The starting design is an 83-residue minibinder that lays its strands and loops against helices and loops of a DUF305 domain-containing protein from Ponticaulis sp. All structures and binding effects described here come from computation, not experiment.

Target: MKTLIASTMLGMAMLASPAALADHHEEHAAKYSVKTSTIGDLLDNPETLAIFEKHLPEIVSHPQIDMGRMMTLGEAQSYEPGMISDEKLEAMDADLAALH

Starting design: PPPVEEMTAEDAAELVRRNVRDVAPVERITEVIRFTFGGHVMRYLRFYDERGREWEALIEPLDRGIPIRNPAEKNRYIRVVIQ

Predicted structure:
């Protein structure tokens, strides 16, 4: 009963998902995303940093960026919606997805 | 707790200590830093838990929990609910 939240069951519709497990991506299919990756993790990986600098150079060069490392860019958008536009985040996600 | 803009370092420390206790019971807080982003005041903290693990915490003005992260763990953070 207490575990019902942990089993929000997004995968429950797939209940018999041995095929999903067999179709599981290789480990290097790990994904970066503006909604799930922290700013810190995007800064610390050279490939994601290049993408970050390409789309949001003003954020990367911000003097206090290190204090915001725990936010995702999606979360940071709440505080800087003019600078961090939906268009820029969408373009970043396309480039991040190409990294695998 | 006072609004993030009005918090003392002690207020920020107490907020984190109280709300992270079930995940990362605080042993020692080593930094409490006030900063701004987009004109919004936030608090950044570093602390060690009772198991010797180091954590970062961020207090945001929007009430969406307190993200905490062990810096040794890539791409992972937990948002603890603020009471």
């Amino acid at each position: 009963m207490k575990t019902l939240i942990a089993s929000t069951m997004l995968g429950m519709a797939m209940l018999a998902s041995p095929a999903a497990l067999a179709d599981h991506h290789e480990e290097h299919a790990a994904k970066y995303s503006v909604k799930t990756s922290t700013i810190g993790d995007l800064l610390d990986n050279p490939e994601t940093l290049a993408i970050f600098e390409k789309h949001l150079p003003e954020i990367v060069s911000h003097p206090q960026i290190d204090m915001g490392r725990m936010m995702t860019l999606g979360e940071a958008q709440s505080y800087e919606p003019g600078m961090i536009s939906d268009e820029k985040l969408e373009a970043m996600d396309a480039d991040l997805a190409a990294l695998h | 707790p006072p609004p993030v803009e009005e918090m003392t370092a002690e207020d920020a420390a107490e907020l984190v200590r109280r709300n992270v206790r079930d995940v990362a019971p605080v042993e020692r807080i080593t930094e409490v830093i006030r900063f701004t982003f987009g004109g919004h005041v936030m608090r950044y903290l570093r602390f060690y838990d009772e198991r010797g693990r180091e954590w970062e915490a961020l207090i945001e003005p929007l009430d969406r929990g307190i993200p905490i992260r062990n810096p040794a763990e890539k791409n992972r953070y937990i948002r603890v609910v603020i009471q």

The binder's Ile33, Phe35, Tyr44, Leu58 and Pro67 cover a methionine patch formed by target Met67, Met70 and Met71. Its Phe37, His40, Met42 and the Glu60 to Leu62 loop gather around target Tyr79, while its Arg64 and Arg79 hold target Glu75.

## Mutant 1: position 35

Phe35 to Trp is predicted to bind more tightly. The phenylalanine touches target Gln64 and Met67. The larger indole keeps both, reaches Gly68 and Met71, and hydrogen bonds to the Gln64 backbone, which phenylalanine's ring cannot do. This becomes the working design.

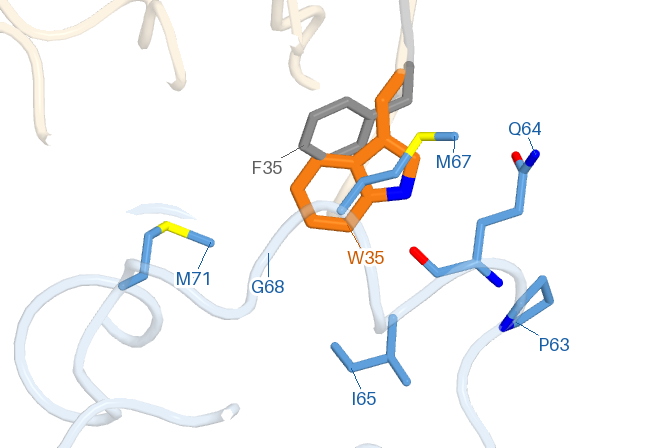
Phe35 to Trp, old side chain gray and new orange, with target residues including Gln64, Met67 and Met71 in blue. Dashes in these pictures mark polar contacts in a single prediction; the discussion ignores those that don't recur across predictions.

## Mutant 2: positions 36, 62 and 67

Thr36 to Asp, Leu62 to Lys and Pro67 to Met together rank worse. Binder Met67 still meets target Met70, but Lys62 lacks the leucine's contact with target Tyr79, and Trp35 loses its hydrogen bond. No single mutation can be blamed.

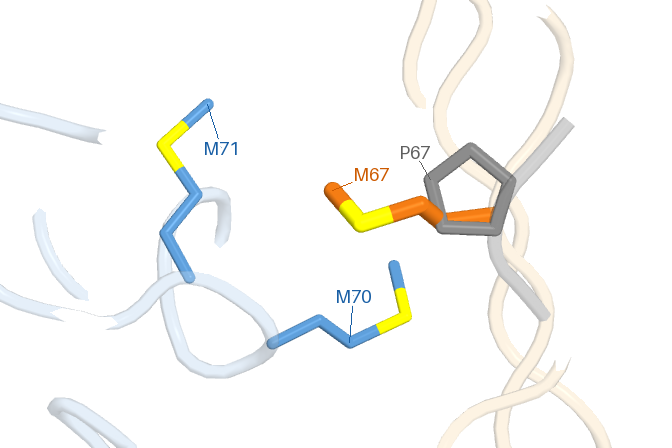
Pro67 to Met near target Met70 and Met71, with the old binder overlaid on the new pose.

## Mutant 3: positions 61 and 69

Pro61 to Ala with Arg69 to Tyr is strongly disfavored by the calculation. Neither replacement holds the target. The proline's packing on target Tyr79 disappears, as do the arginine's salt bridge to target Asp41 and contact with Met70. These losses seem to outweigh removing a like charge near the target's own Arg69.

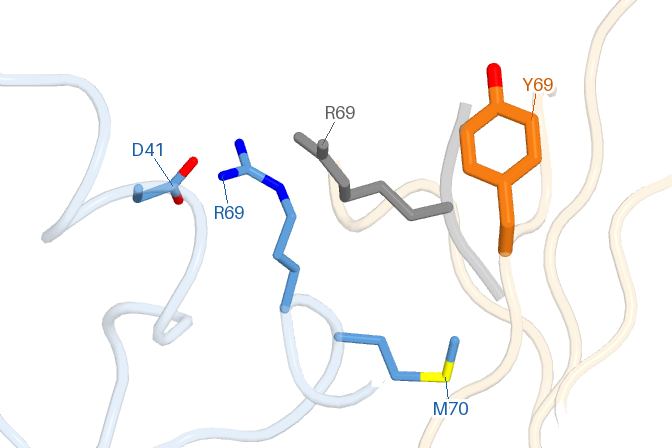
Arg69 to Tyr beside target Asp41, Arg69 and Met70.

## Mutant 4: positions 58, 60 and 62

Leu58 to Met, Glu60 to Pro and Leu62 to His give a poorer predicted binder. Met58 preserves packing on target Met71, but Pro60 cannot make the glutamate's hydrogen bond to target Tyr79, and His62 only grazes that ring. The loop's looser grip may explain the decline.

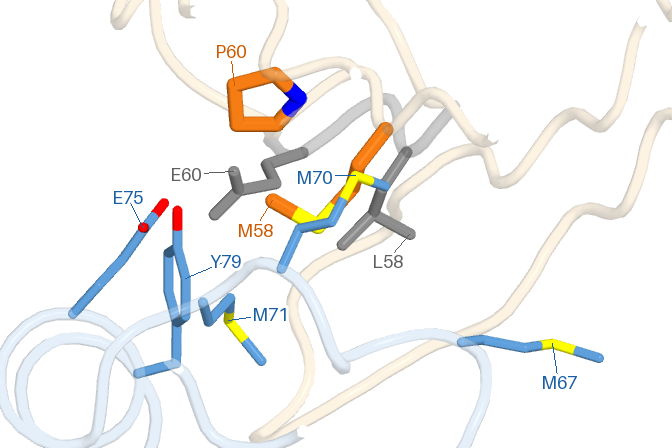
Leu58 to Met and Glu60 to Pro, with target Met71, Glu75 and Tyr79.

## Mutant 5: positions 69, 74 and 75

With Arg69 to Glu, Lys74 to His and Asn75 to His, the design is predicted to bind more weakly. All three positions lose touch with target Asp41, and the pose shifts. Glu69 ends up near target Glu75, probably exchanging one charge repulsion for another.

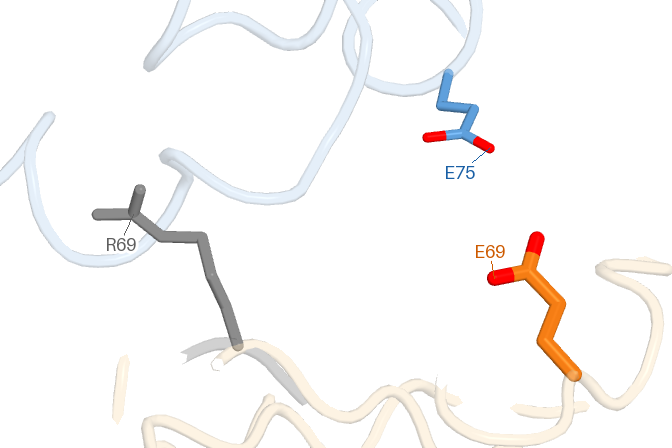
Arg69 to Glu near target Glu75, with the old binder overlaid on the new pose.

## Mutant 6: positions 44, 58 and 69

Tyr44 to His, Leu58 to Arg and Arg69 to Gln are predicted to be very damaging together. The original residues touch target Met67, Met71 and Met70, respectively. The mutant has no reliable placement, so a mismatch between polar replacements and this greasy patch is only a guess.

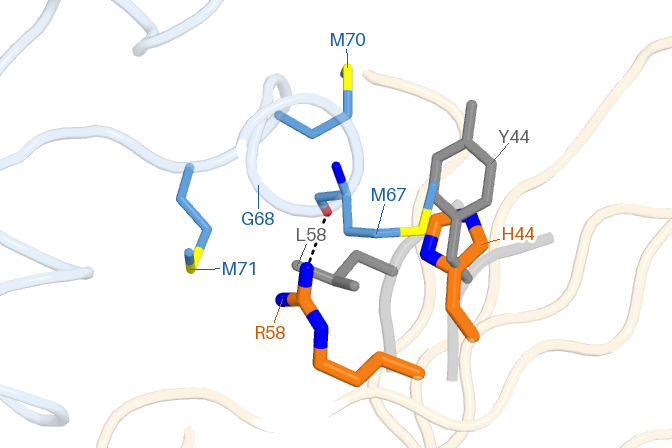
Leu58 to Arg and Tyr44 to His, with target Met67, Met70 and Met71.

## Mutant 7: position 60

Glu60 to Asp ranks far worse. The glutamate packs against target Met71 and Tyr79 and hydrogen bonds to the latter. Aspartate keeps the charge but is one carbon shorter, so reach may matter in this design, although the pose is too uncertain to tell.

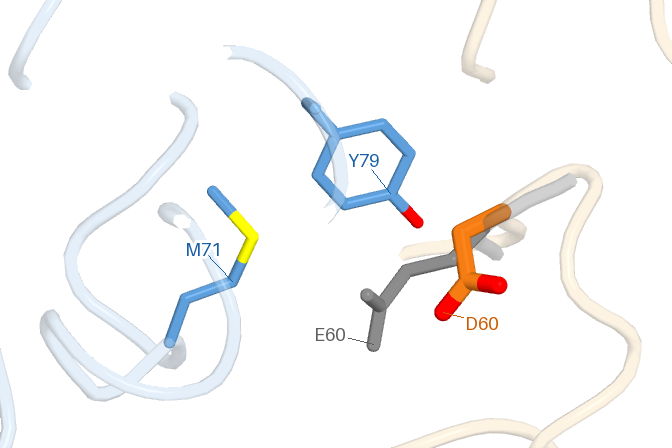
Glu60 to Asp beside target Met71 and Tyr79.

## Mutant 8: positions 58, 60 and 67

Leu58 to Met, Glu60 to Asp and Pro67 to Val make a much poorer predicted binder. Again no dependable pose emerges. Asp60 alone has that effect, so the two hydrophobic swaps facing target Met71 and Met70 offer no rescue and cannot be judged separately.

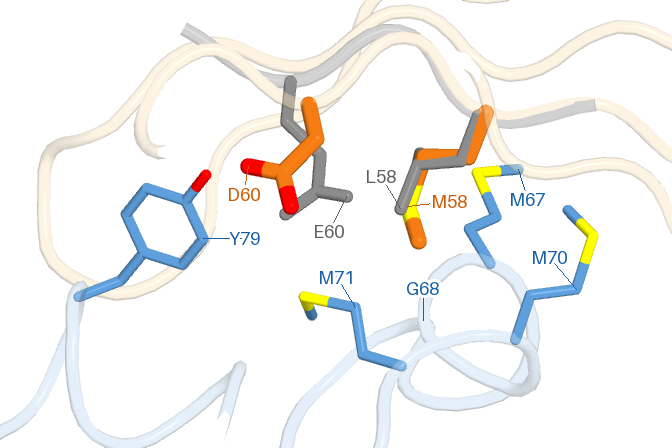
Leu58 to Met and Glu60 to Asp, overlaid on the earlier pose near target Met70, Met71 and Tyr79.

## Mutant 9: positions 34, 42 and 62

Arg34 to Pro, Met42 to Phe and Leu62 to Lys are strongly favored by the calculation. Phe42 bridges target Met71 and Tyr79, where the methionine touches only Tyr79. Lys62 keeps the leucine's packing on Tyr79 and adds hydrogen bonds to it and target Ser78, both involving backbone. Position 34 makes no lasting contact either way. Trp35 gains target His62, Pro63 and Ile65, although Glu60 releases Tyr79.

Lys62 also appears in mutant 2, so its value may depend on its companions. All three mutations enter the working design.

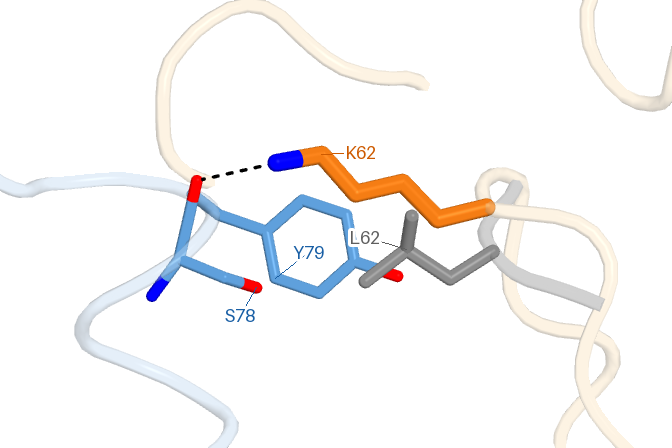
Leu62 to Lys beside target Ser78 and Tyr79, with the old binder overlaid on the new pose.

## Mutant 10: positions 21 and 35

Arg21 to Tyr with Trp35 to Gln is predicted to bind far more weakly. Position 21 stays off the target. Of the tryptophan's broad footprint and bonds to the target backbone, glutamine retains only packing on Met67, and the pose moves. Losing the indole is the likelier cause.

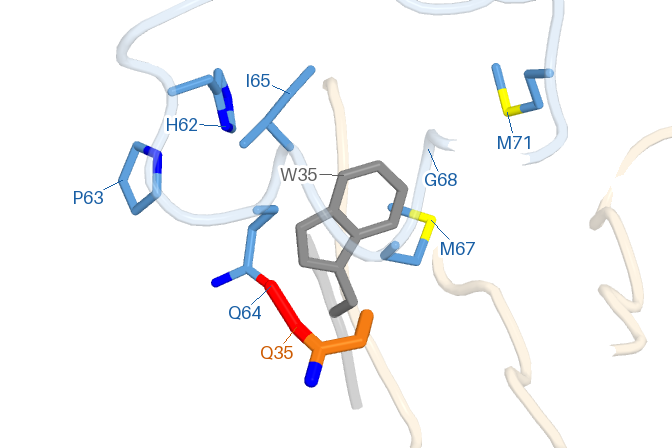
Trp35 to Gln, with target His62 through Ile65, Met67, Gly68 and Met71.

## Mutant 11: positions 44 and 75

Tyr44 to Phe with Asn75 to Gly is predicted to be advantageous. Local contacts do not explain why: either ring rests on target Met67, and position 75 still just brushes target Asp41. Elsewhere, Glu60 bonds to target Tyr79 again and Arg64 to target Glu75 and Ser78, while Lys62 loses its Ser78 bond. Both mutations join the working design.

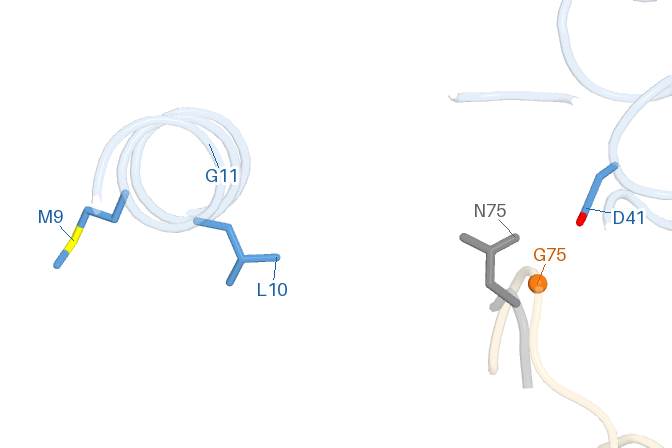
Asn75 to Gly near target Met9, Leu10, Gly11 and Asp41.

## Mutant 12: positions 37 and 69

Phe37 to Leu and Arg69 to Lys rank much worse as a pair. The smaller leucine gains target Met71 but loses Ile59 and His62, while the lysine gives up target Met70 and Arg69. The pose shifts and Trp35 sheds contacts, suggesting that an original side chain helps seat the binder.

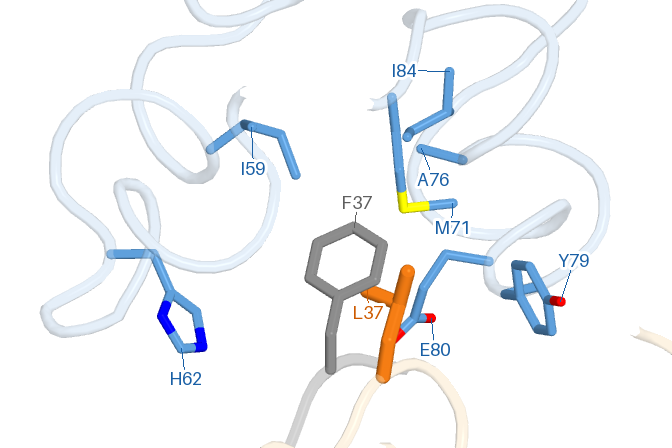
Phe37 to Leu among target Ile59, His62, Ala76, Tyr79 and Glu80.

## Mutant 13: position 44

Phe44 to Pro is predicted to be highly damaging. Proline still touches target Met67, but Ile33 leaves that residue, and Trp35 and Thr36 lose target His62. Lacking a backbone NH, proline probably disturbs strand pairing.

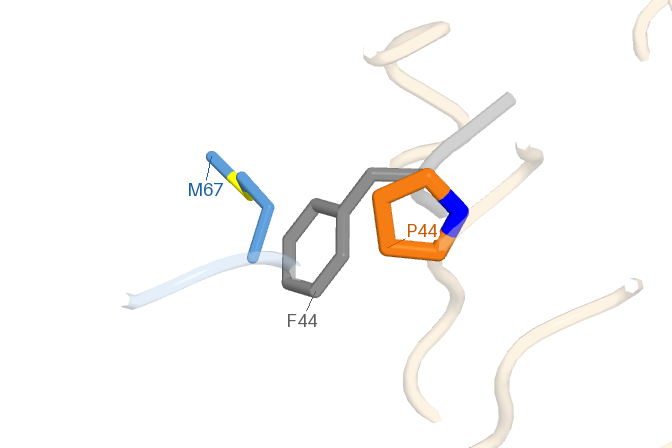
Phe44 to Pro beside target Met67.

## Mutant 14: positions 50, 60 and 64

The calculation disfavors Glu50 to Val, Glu60 to Asp and Arg64 to Asn together. Position 50 stays clear of the target. Asp60 does bond to target Tyr79 here, so shortening need not break that link, though the Met71 contact goes. Asn64 loses the arginine's hydrogen bonds to target Glu75, Ser78 and Tyr79, a plausible cost.

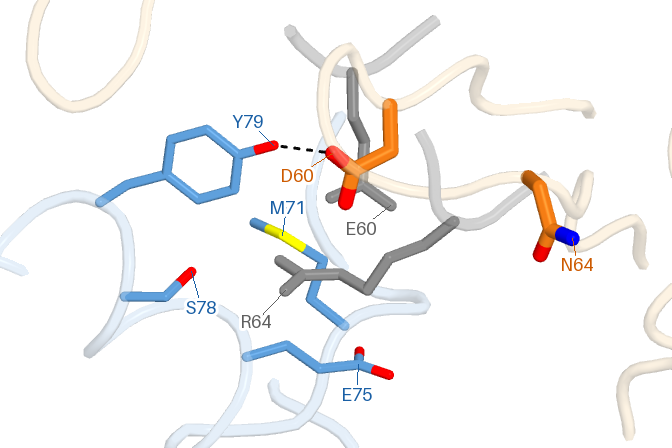
Glu60 to Asp and Arg64 to Asn, with target Met71, Glu75, Ser78 and Tyr79.

## Mutant 15: positions 38, 57 and 79

Gly38 to Ser, Ala57 to Ser and Arg79 to Ala yield a far poorer predicted binder. Ser38 adds hydrogen bonds to target Tyr79 and Glu80, and position 57 still skims target Met70. However, Ala79 forfeits the salt bridge to target Glu75, the pose shifts and Trp35 loses contacts. The new bonds apparently cannot compensate.

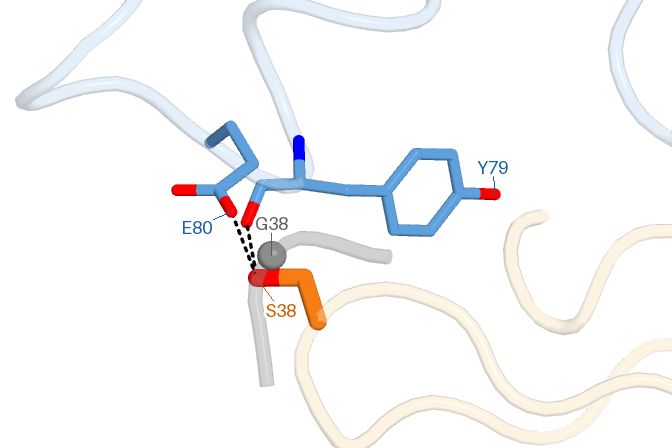
Gly38 to Ser beside target Tyr79 and Glu80.

## Mutant 16: positions 58, 67 and 68

Leu58 to Val, Pro67 to Glu and Ile68 to Val rank far worse. Val58 gains packing on target Met70, Glu67 keeps the proline's contact there, and Val68 loses a faint one. Glu60 lets go of target Met71 and Tyr79. Placing a charge against methionine may contribute, but the cause is unresolved.

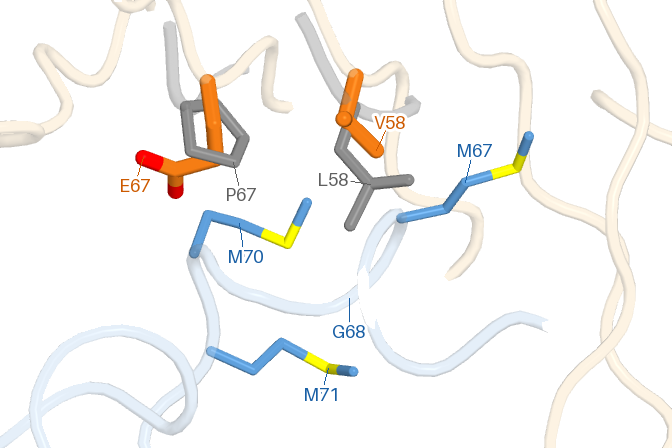
Leu58 to Val and Pro67 to Glu, with target Met67, Met70 and Met71.

## What the target wants

Mutant 11 is the best design overall, ranking far better than the start with a confidently predicted interface. It carries Pro34, Trp35, Phe42, Phe44, Lys62 and Gly75.

Final design: PPPVEEMTAEDAAELVRRNVRDVAPVERITEVIPWTFGGHVFRFLRFYDERGREWEALIEPKDRGIPIRNPAEKGRYIRVVIQ

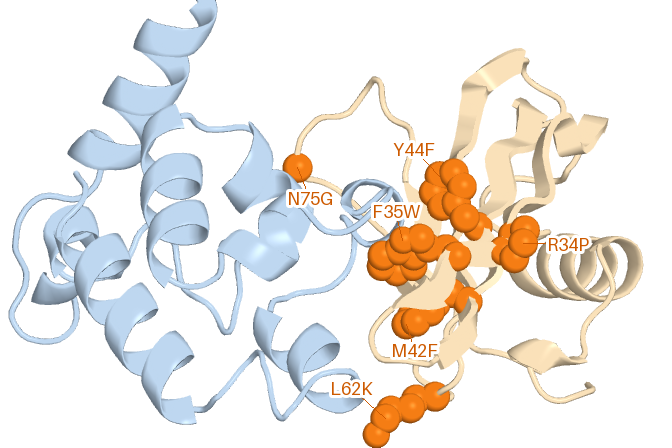
The final complex, target pale blue and binder pale orange, with side chains that differ from the start as orange spheres.

The predictions favor an aromatic binder face over the target's methionines and Tyr79. The clearest preference is Trp35, which combines broad packing with hydrogen bonds to the target backbone. Phe37, Phe42 and Phe44 complete that face, with nonpolar Ile33 and Pro67 alongside, though most of these are not tested singly.

Around target Glu75, Ser78 and Tyr79, the predictions favor long polar side chains at binder positions 60, 62, 64 and 79: glutamate, lysine and two arginines. Binder Arg69 also seems worth keeping, since every mutant replacing it ranks worse, albeit with other mutations present.

The calculations argue against proline at binder position 44 and aspartate at 60. More tentatively, they discourage shrinking the rings at 35 and 37, putting charges at 58 or 67, and giving up the salt bridge to target Glu75.